# Fitting a nanobody to a helix-turn-helix regulator

How do you grip a surface rich in lysine and arginine? These side chains end in positive charges but have greasy stems, and every polar group a binder covers must give up water. That is the problem posed by our target, a helix-turn-helix transcriptional regulator, possibly just one domain of it.

The target: MADEINEIGDRLRWIREARQMNQATFCRLVKIEQQAWNNYERGTRRISLDQALKVCAKTGASLDFIYRGISSALPHDLAMAIEEQQRKGARRR

Our starting nanobody: QVQLQESGGGLVQPGGSLRLSCAASGRLSPNDDSSWFRQAPGKEREFVAVALGDDKIAFYADSVQGRFTVSRDDAKNTVYLQMNSLKPEDTAVYYCAIHEAFMGGRSVFYWGQGTQVTVSA

Predicted starting complex, target first:
């Protein structure tokens, strides 16, 4: 539903922020069009499987994390960096 | 497995140039991404440049586009950052990073210890 798509978008943003890249740079890394990526992060469009696989290939993220929020299969370094981005967002609000 | 050692930092006047080097202790795979980040005092670490291993294409932060060039010498197992037309706002500790993008397994990100660049009159 809308909350699920927003949660997917948040996790995609955290993956990008863990790489310390803006959208333009990250989109060139993962080969996704920037407007589409912005829509994925904002939760106005659900990321498709083919596009999510491009993210996984360059970041080590898992489909389970992207779609379901399950962190158990994430590489340790990525999982820690994502947790840091989550904490920064909470503190800044 | 891979240890990174940056060098080439120092004090330089505005408009000057420096070349940073990042020597790897292990052989870099041609497919690894090589990147540079920087952190100024009191600021978060920010992206500077990346050289993609698979496409052999480089990208730059807007703030350094046209002034900085990232390159790799696979024979010397070294990554470079050529910095031209330096400005005081380029003052930071510069970090080299290597990312092994790996399907179905661990993604490993190696960081150097950093080298100080100071641009001041």
């Amino acid at each position: 539903m809308a909350d699920e798509i927003n949660e997917i978008g948040d996790r995609l943003r955290w993956i990008r922020e863990a790489r310390q890249m803006n959208q333009a740079t990250f989109c060139r890394l993962v080969k996704i069009e920037q407007q589409a990526w912005n829509n994925y992060e904002r939760g106005t469009r659900r990321i498709s499987l083919d596009q999510a696989l491009k993210v996984c290939a360059k970041t080590g993220a898992s489909l389970d994390f992207i779609y379901r929020g399950i962190s158990s299969a994430l590489p340790h370094d990525l999982a820690m960096a994502i947790e840091e981005q989550q904490r920064k967002g909470a503190r800044r609000r | 497995q891979v240890q990174l050692q940056e060098s080439g930092g120092g004090l330089v006047q505005p408009g000057g140039s420096l070349r940073l080097s990042c020597a790897a202790s292990g052989r870099l795979s041609p497919n690894d991404d090589s990147s540079w980040f920087r952190q100024a005092p009191g600021k978060e670490r920010e992206f500077v440049a990346v050289a993609l291993g698979d496409d052999k294409i480089a990208f730059y932060a807007d703030s350094v586009q046209g002034r900085f060039t990232v390159s790799r010498d696979d024979a010397k197992n070294t990554v470079y950052l050529q910095m031209n037309s330096l400005k005081p706002e380029d003052t930071a500790v510069y970090y080299c990073a290597i990312h092994e993008a790996f399907m179905g397994g661990r993604s490993v990100f190696y960081w150097g210890q950093g080298t100080q660049v100071t641009v001041s009159a």

Numbering runs sequentially along each chain, with no antibody scheme. All structures and outcomes here come from computer predictions of the interface, not from measurement. Each mutant is built on, and compared with, the best design so far, which we call the template.

## Aspartate 54 to phenylalanine, phenylalanine 59 to aspartate

We begin in CDR2, where Asp54 forms salt bridges with target Lys31 and Lys58, and Phe59 rests against target Arg28 and Leu29. Here's the takeaway for exchanging them: predicted binding deteriorates. No reliable pose emerges. Losing the charge pairs or the aromatic packing could each be responsible.

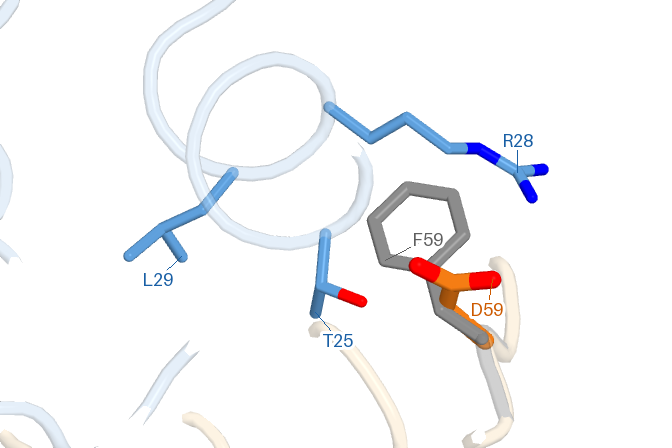
Phenylalanine 59 to aspartate on the template's pose, with the old side chain gray, the new one orange, and target Thr25, Arg28 and Leu29 blue. Each close-up shows one of several predicted models, with close polar atoms joined by dashes; the description keeps to bonds found in a majority of the models.

## Aspartate 33 to asparagine

Asp33, in CDR1, pairs with target Lys58. When we make it asparagine, modelled binding worsens. The mutant finds no convincing placement. Asparagine keeps the shape but drops the charge, so the charge probably matters.

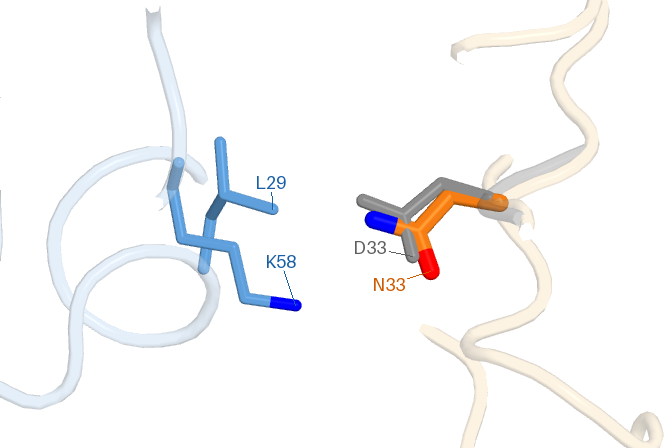
Aspartate 33 to asparagine on the template's pose, near target Leu29 and Lys58.

## Aspartate 33 to glycine, leucine 52 to arginine

This mutant replaces that same partner of Lys58, along with CDR2's Leu52, which grazes target Arg28 and Leu29. Applied to the template, the pair is predicted to disfavor binding. The complex becomes uncertain. Removing an acid and adding a base may both suit this positive surface poorly.

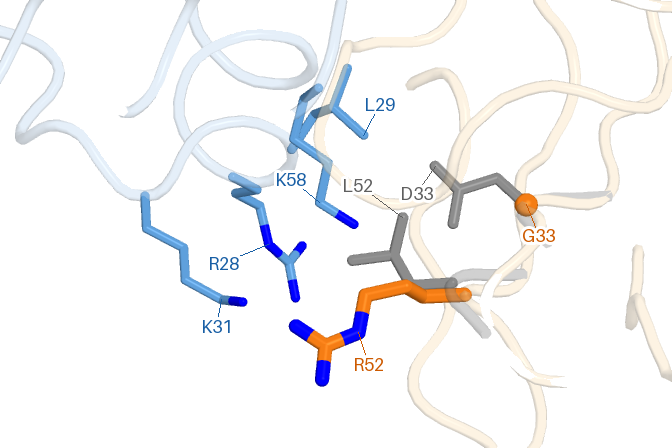
Aspartate 33 to glycine and leucine 52 to arginine on the template's pose, with target Arg28, Leu29, Lys31 and Lys58.

## Histidine 99 to glutamine

In CDR3, His99 lies against target Lys58 and Thr59. Against the template, glutamine likely loses on computed binding. There is no dependable pose to inspect, but a flexible amide may fit this spot badly.

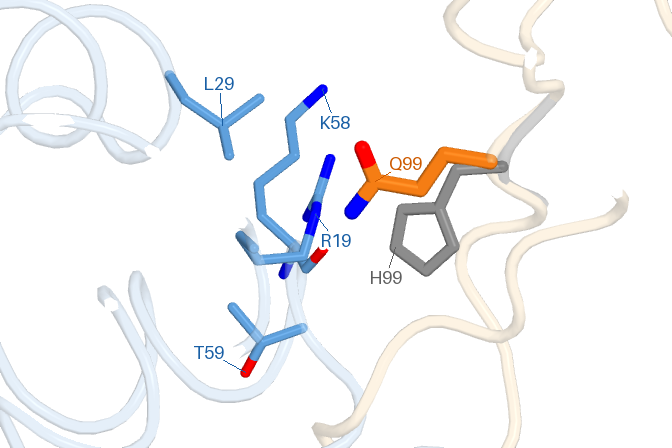
Histidine 99 to glutamine on the template's pose, beside target Lys58 and Thr59.

## Aspartate 55 to leucine, phenylalanine 59 to tyrosine

Back in CDR2, Asp55 makes a salt bridge with target Lys31, while Phe59 covers Arg28 and Leu29. The takeaway for these edits: expected binding deteriorates. The model cannot place the mutant with confidence. Leucine cannot pair with lysine, though tyrosine's added hydroxyl could also contribute.

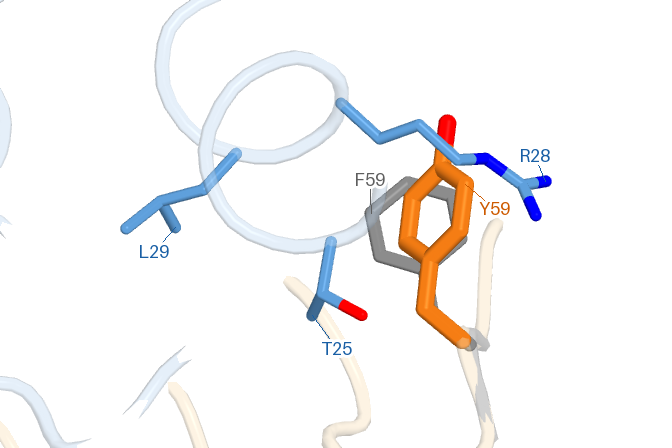
Phenylalanine 59 to tyrosine on the template's pose, near target Thr25, Arg28 and Leu29.

## Alanine 101 to glycine, serine 107 to alanine

These CDR3 residues make only light contact, Ala101 with target Ala57, and Ser107 with target Thr59, Gly60 and Pro75. With both trimmed, predicted binding worsens. No trustworthy pose results. A looser loop or the missing hydroxyl might explain it, and we cannot separate the two.

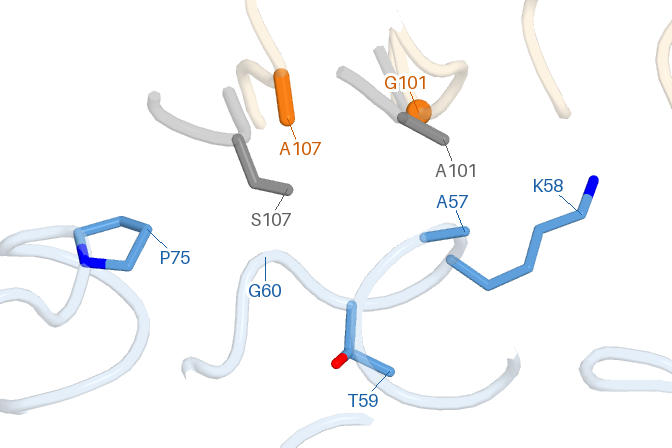
Alanine 101 to glycine and serine 107 to alanine on the template's pose, with target Ala57, Thr59, Gly60 and Pro75.

## Alanine 101 to phenylalanine

Now Ala101, which just brushes target Ala57, changes alone. Applied to the template, phenylalanine favors binding in the model. Its ring settles against target Lys58, plausibly using the lysine's greasy stem. Although the nanobody's Asp54 loses its salt bridge to Lys31, this mutant becomes the template.

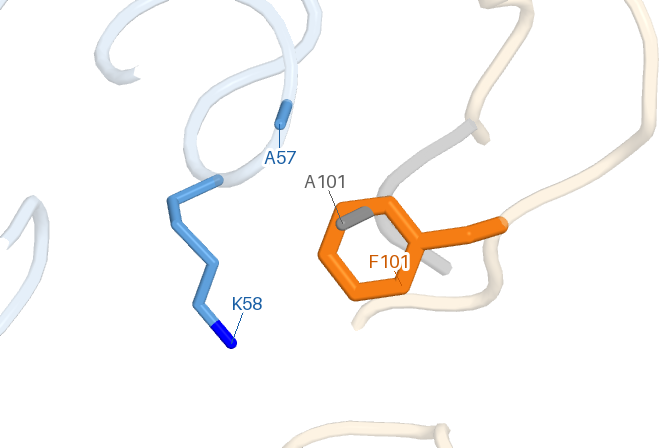
Alanine 101 to phenylalanine, with the old binder laid onto the new pose, beside target Ala57 and Lys58.

## Isoleucine 57 to threonine

The nanobody's Ile57, in CDR2, has no lasting contact with the target. Against the template, threonine likely wins on predicted binding. It makes no steady contact either, but two hydrogen bonds appear elsewhere: framework Phe47 bonds backbone to backbone with target Gln20, and the backbone of CDR3's Phe109 reaches target Asp77. The contacts don't reveal how this comes about. We carry Thr57 forward.

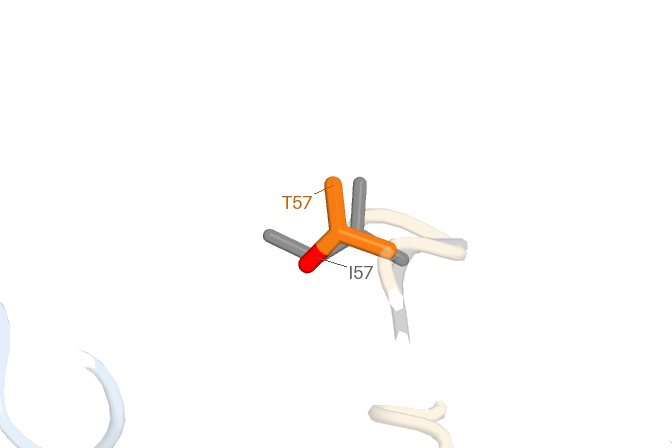
Isoleucine 57 to threonine, with no target residue close enough to draw.

## Phenylalanine 109 to tryptophan

Besides that bond to Asp77, Phe109 leans on target Arg19. The takeaway for tryptophan here: computed binding deteriorates sharply. The pose is no longer credible. Perhaps the larger ring lacks room among its present neighbors.

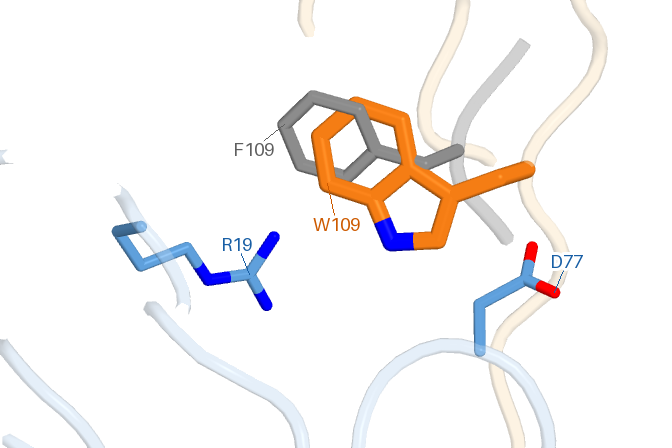
Phenylalanine 109 to tryptophan, near target Arg19 and Asp77.

## Aspartate 54 to methionine

Asp54 still holds its salt bridge with target Lys58. With methionine there, modelled binding worsens greatly. The nanobody shifts, and Met54 lands on target Gly60. Its Asp33 switches from Lys58 to Arg19, Asp55 takes up Lys58, and Phe59 meets Met21. Framework Glu44 and Arg45 lose target Lys88 and Gln20, respectively. Asp54's charge seems to help keep the whole interface in register.

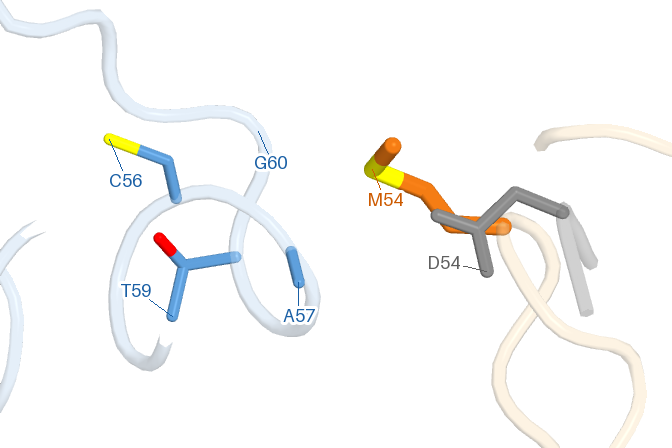
Aspartate 54 to methionine, with the old binder laid onto the new pose, near target Ala57, Thr59 and Gly60.

## Methionine 103 to glycine

Met103 sits in CDR3 without any steady target contact. Applied to the template, glycine is predicted to disfavor binding strongly. It gains no contact, and the backbone bonds from Phe47 to target Gln20 and Phe109 to target Asp77 vanish. Local contacts don't explain this, though glycine may loosen the loop.

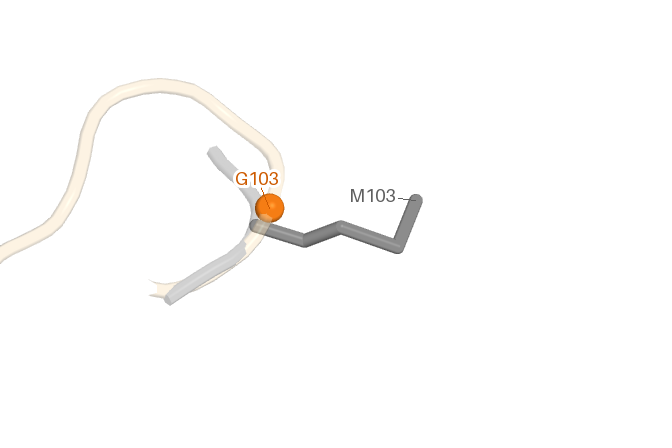
Methionine 103 to glycine, with no target residue near enough to show.

## Glycine 105 to leucine

Further along CDR3, Gly105 skims target Gly60. Against the template, leucine likely loses on computed binding, and by a wide margin. No clear docking arrangement survives. The loop may need glycine's small size or its unusual backbone freedom.

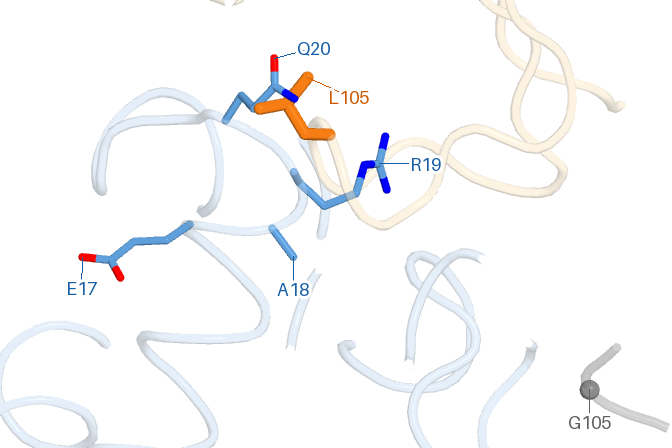
Glycine 105 to leucine on the template's pose, with target Glu17, Ala18, Arg19 and Gln20.

## Serine 107 to aspartate

Ser107 lightly touches target Thr59, Gly60 and Pro75. Here's the takeaway for aspartate: predicted binding deteriorates badly. Asp107 presses against Gly60 and hydrogen-bonds to its backbone, but the bonds from Phe47 to Gln20 and Phe109 to Asp77 disappear. A bigger, charged group may buy its local bond by disturbing the wider fit.

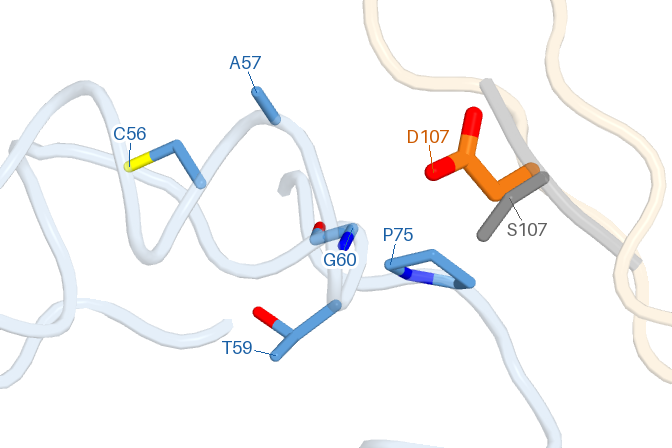
Serine 107 to aspartate, beside target Thr59, Gly60 and Pro75.

## Aspartate 33 to glutamate

We return to Asp33 and its salt bridge with target Lys58, keeping the charge and adding one carbon. Modelled binding worsens dramatically, leaving no reliable pose. Taken with the asparagine mutant, this suggests that the position needs both a negative charge and a short reach.

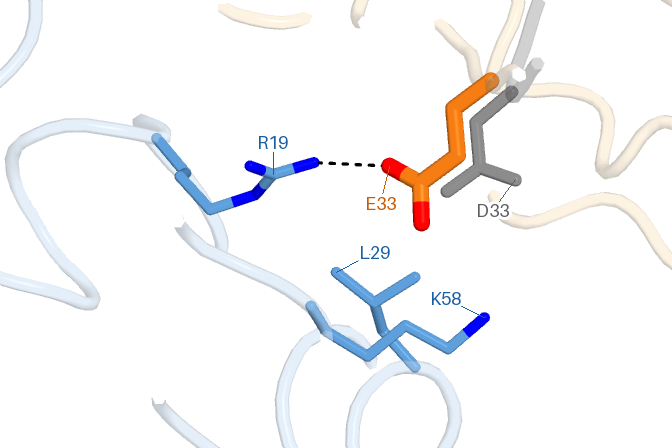
Aspartate 33 to glutamate, near target Arg19, Leu29 and Lys58.

## Histidine 99 to threonine, phenylalanine 109 to tryptophan

In the template, His99 rests on target Thr59, while Phe109 contacts target Arg19 and Asp77. Applied together, these edits strongly favor predicted binding, and we have a new template.

Thr99 only grazes Lys58. Trp109 keeps the packing on Arg19 and trades the Asp77 bond for a hydrogen bond to the Lys58 backbone. The nanobody's Ser107 now bonds to the backbone of target Ala57 and Gly60, and framework Trp111 bonds to Asp77.

Remember that tryptophan alone fares far worse on the same template. The smaller threonine plausibly makes room for it, although we have no mutant with threonine alone.

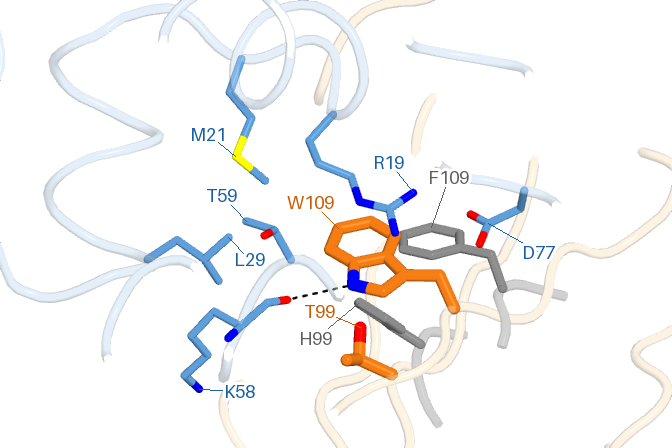
Histidine 99 to threonine and phenylalanine 109 to tryptophan, with target Arg19, Lys58, Thr59 and Asp77.

## Tryptophan 109 to leucine

Trp109 lies on target Arg19 and bonds to the Lys58 backbone. Against the template, leucine likely loses heavily on computed binding. The mutant has no convincing pose. Leucine offers neither a flat ring nor a side-chain hydrogen-bond donor, and both may count.

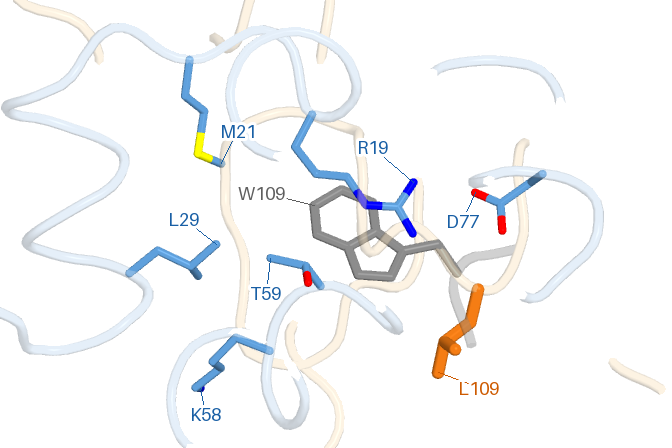
Tryptophan 109 to leucine on the template's pose, near target Arg19, Lys58 and Asp77.

## Phenylalanine 59 to tyrosine, serine 107 to threonine

Phe59 now spans target Thr25, Arg28 and Leu29, and Ser107 bonds to the backbone of Ala57 and Gly60. The takeaway for this pair: expected binding deteriorates steeply. Tyr59 keeps only Arg28. Thr107 packs against Ala57 and Gly60 but bonds only to Ala57. Both sites may be too snug for an extra group, and we cannot apportion the loss.

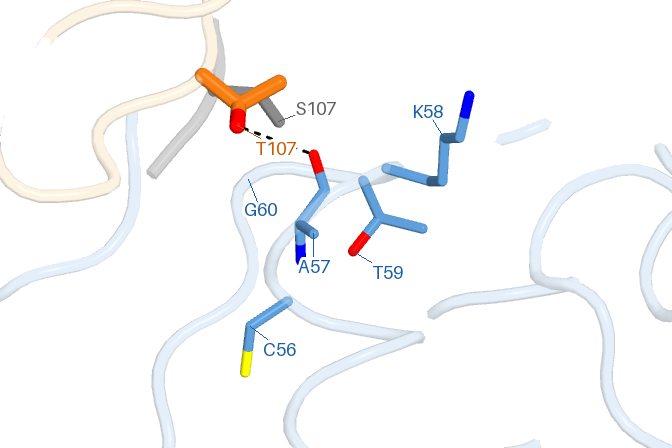
Serine 107 to threonine, beside target Ala57, Lys58, Thr59 and Gly60.

## Tryptophan 109 to histidine

Again we replace the ring that contacts target Arg19 and the Lys58 backbone. With histidine, predicted binding worsens severely, and the placement becomes uncertain. Histidine is aromatic and can donate a hydrogen bond, so tryptophan's breadth and reach probably matter too.

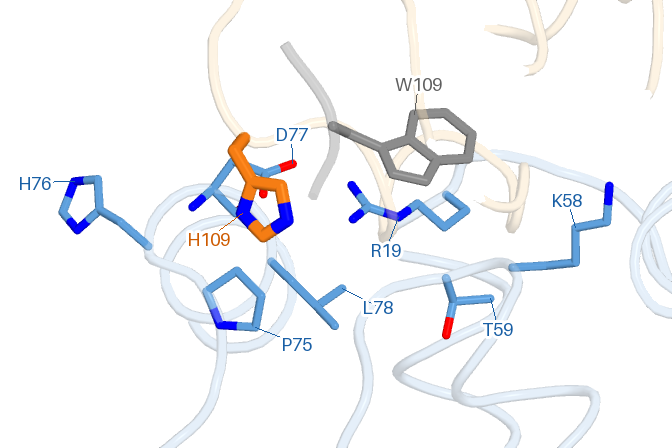
Tryptophan 109 to histidine on the template's pose, near target Arg19, Lys58 and Asp77.

## What this target wants

The best design overall carries four edits: isoleucine 57 to threonine, histidine 99 to threonine, alanine 101 to phenylalanine and phenylalanine 109 to tryptophan. Its interface is modelled with confidence, and its predicted binding is far better than at the start.

Its sequence: QVQLQESGGGLVQPGGSLRLSCAASGRLSPNDDSSWFRQAPGKEREFVAVALGDDKTAFYADSVQGRFTVSRDDAKNTVYLQMNSLKPEDTAVYYCAITEFFMGGRSVWYWGQGTQVTVSA

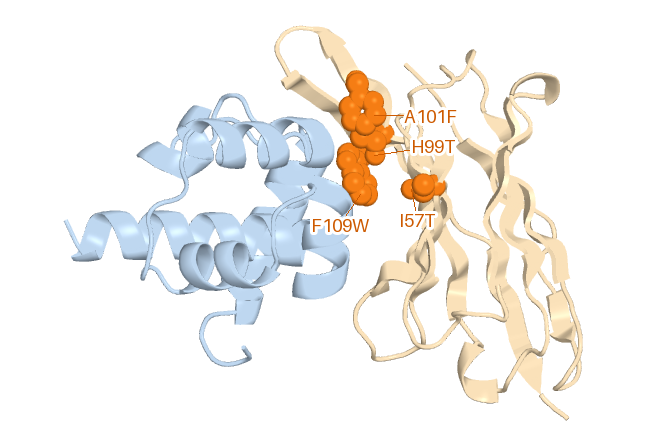
The final complex, with the target pale blue, the nanobody pale orange and the changed side chains as orange spheres.

The predictions favor surrounding target Lys58 with short acids at nanobody positions 33 and 54, a phenylalanine at 101, and a tryptophan at 109 that bonds to its backbone while covering Arg19. That tryptophan is favored in company with threonine at 99. A small serine at 107 suits the backbone of target Ala57 and Gly60.

Around this center, the modelled interface keeps Asp55 on target Lys31 and Phe59 across target Thr25, Arg28 and Leu29. The framework contributes too: Phe37, Arg45 and Phe47 meet Gln20, Glu44 pairs with Lys88, and Trp111 bonds to Asp77.

The predictions discourage removing the charge at 33 or 54, lengthening the acid at 33, shrinking residue 109, and adding bulk at 105 or 107. They also favor keeping Thr57 and Met103, even though neither steadily touches the target.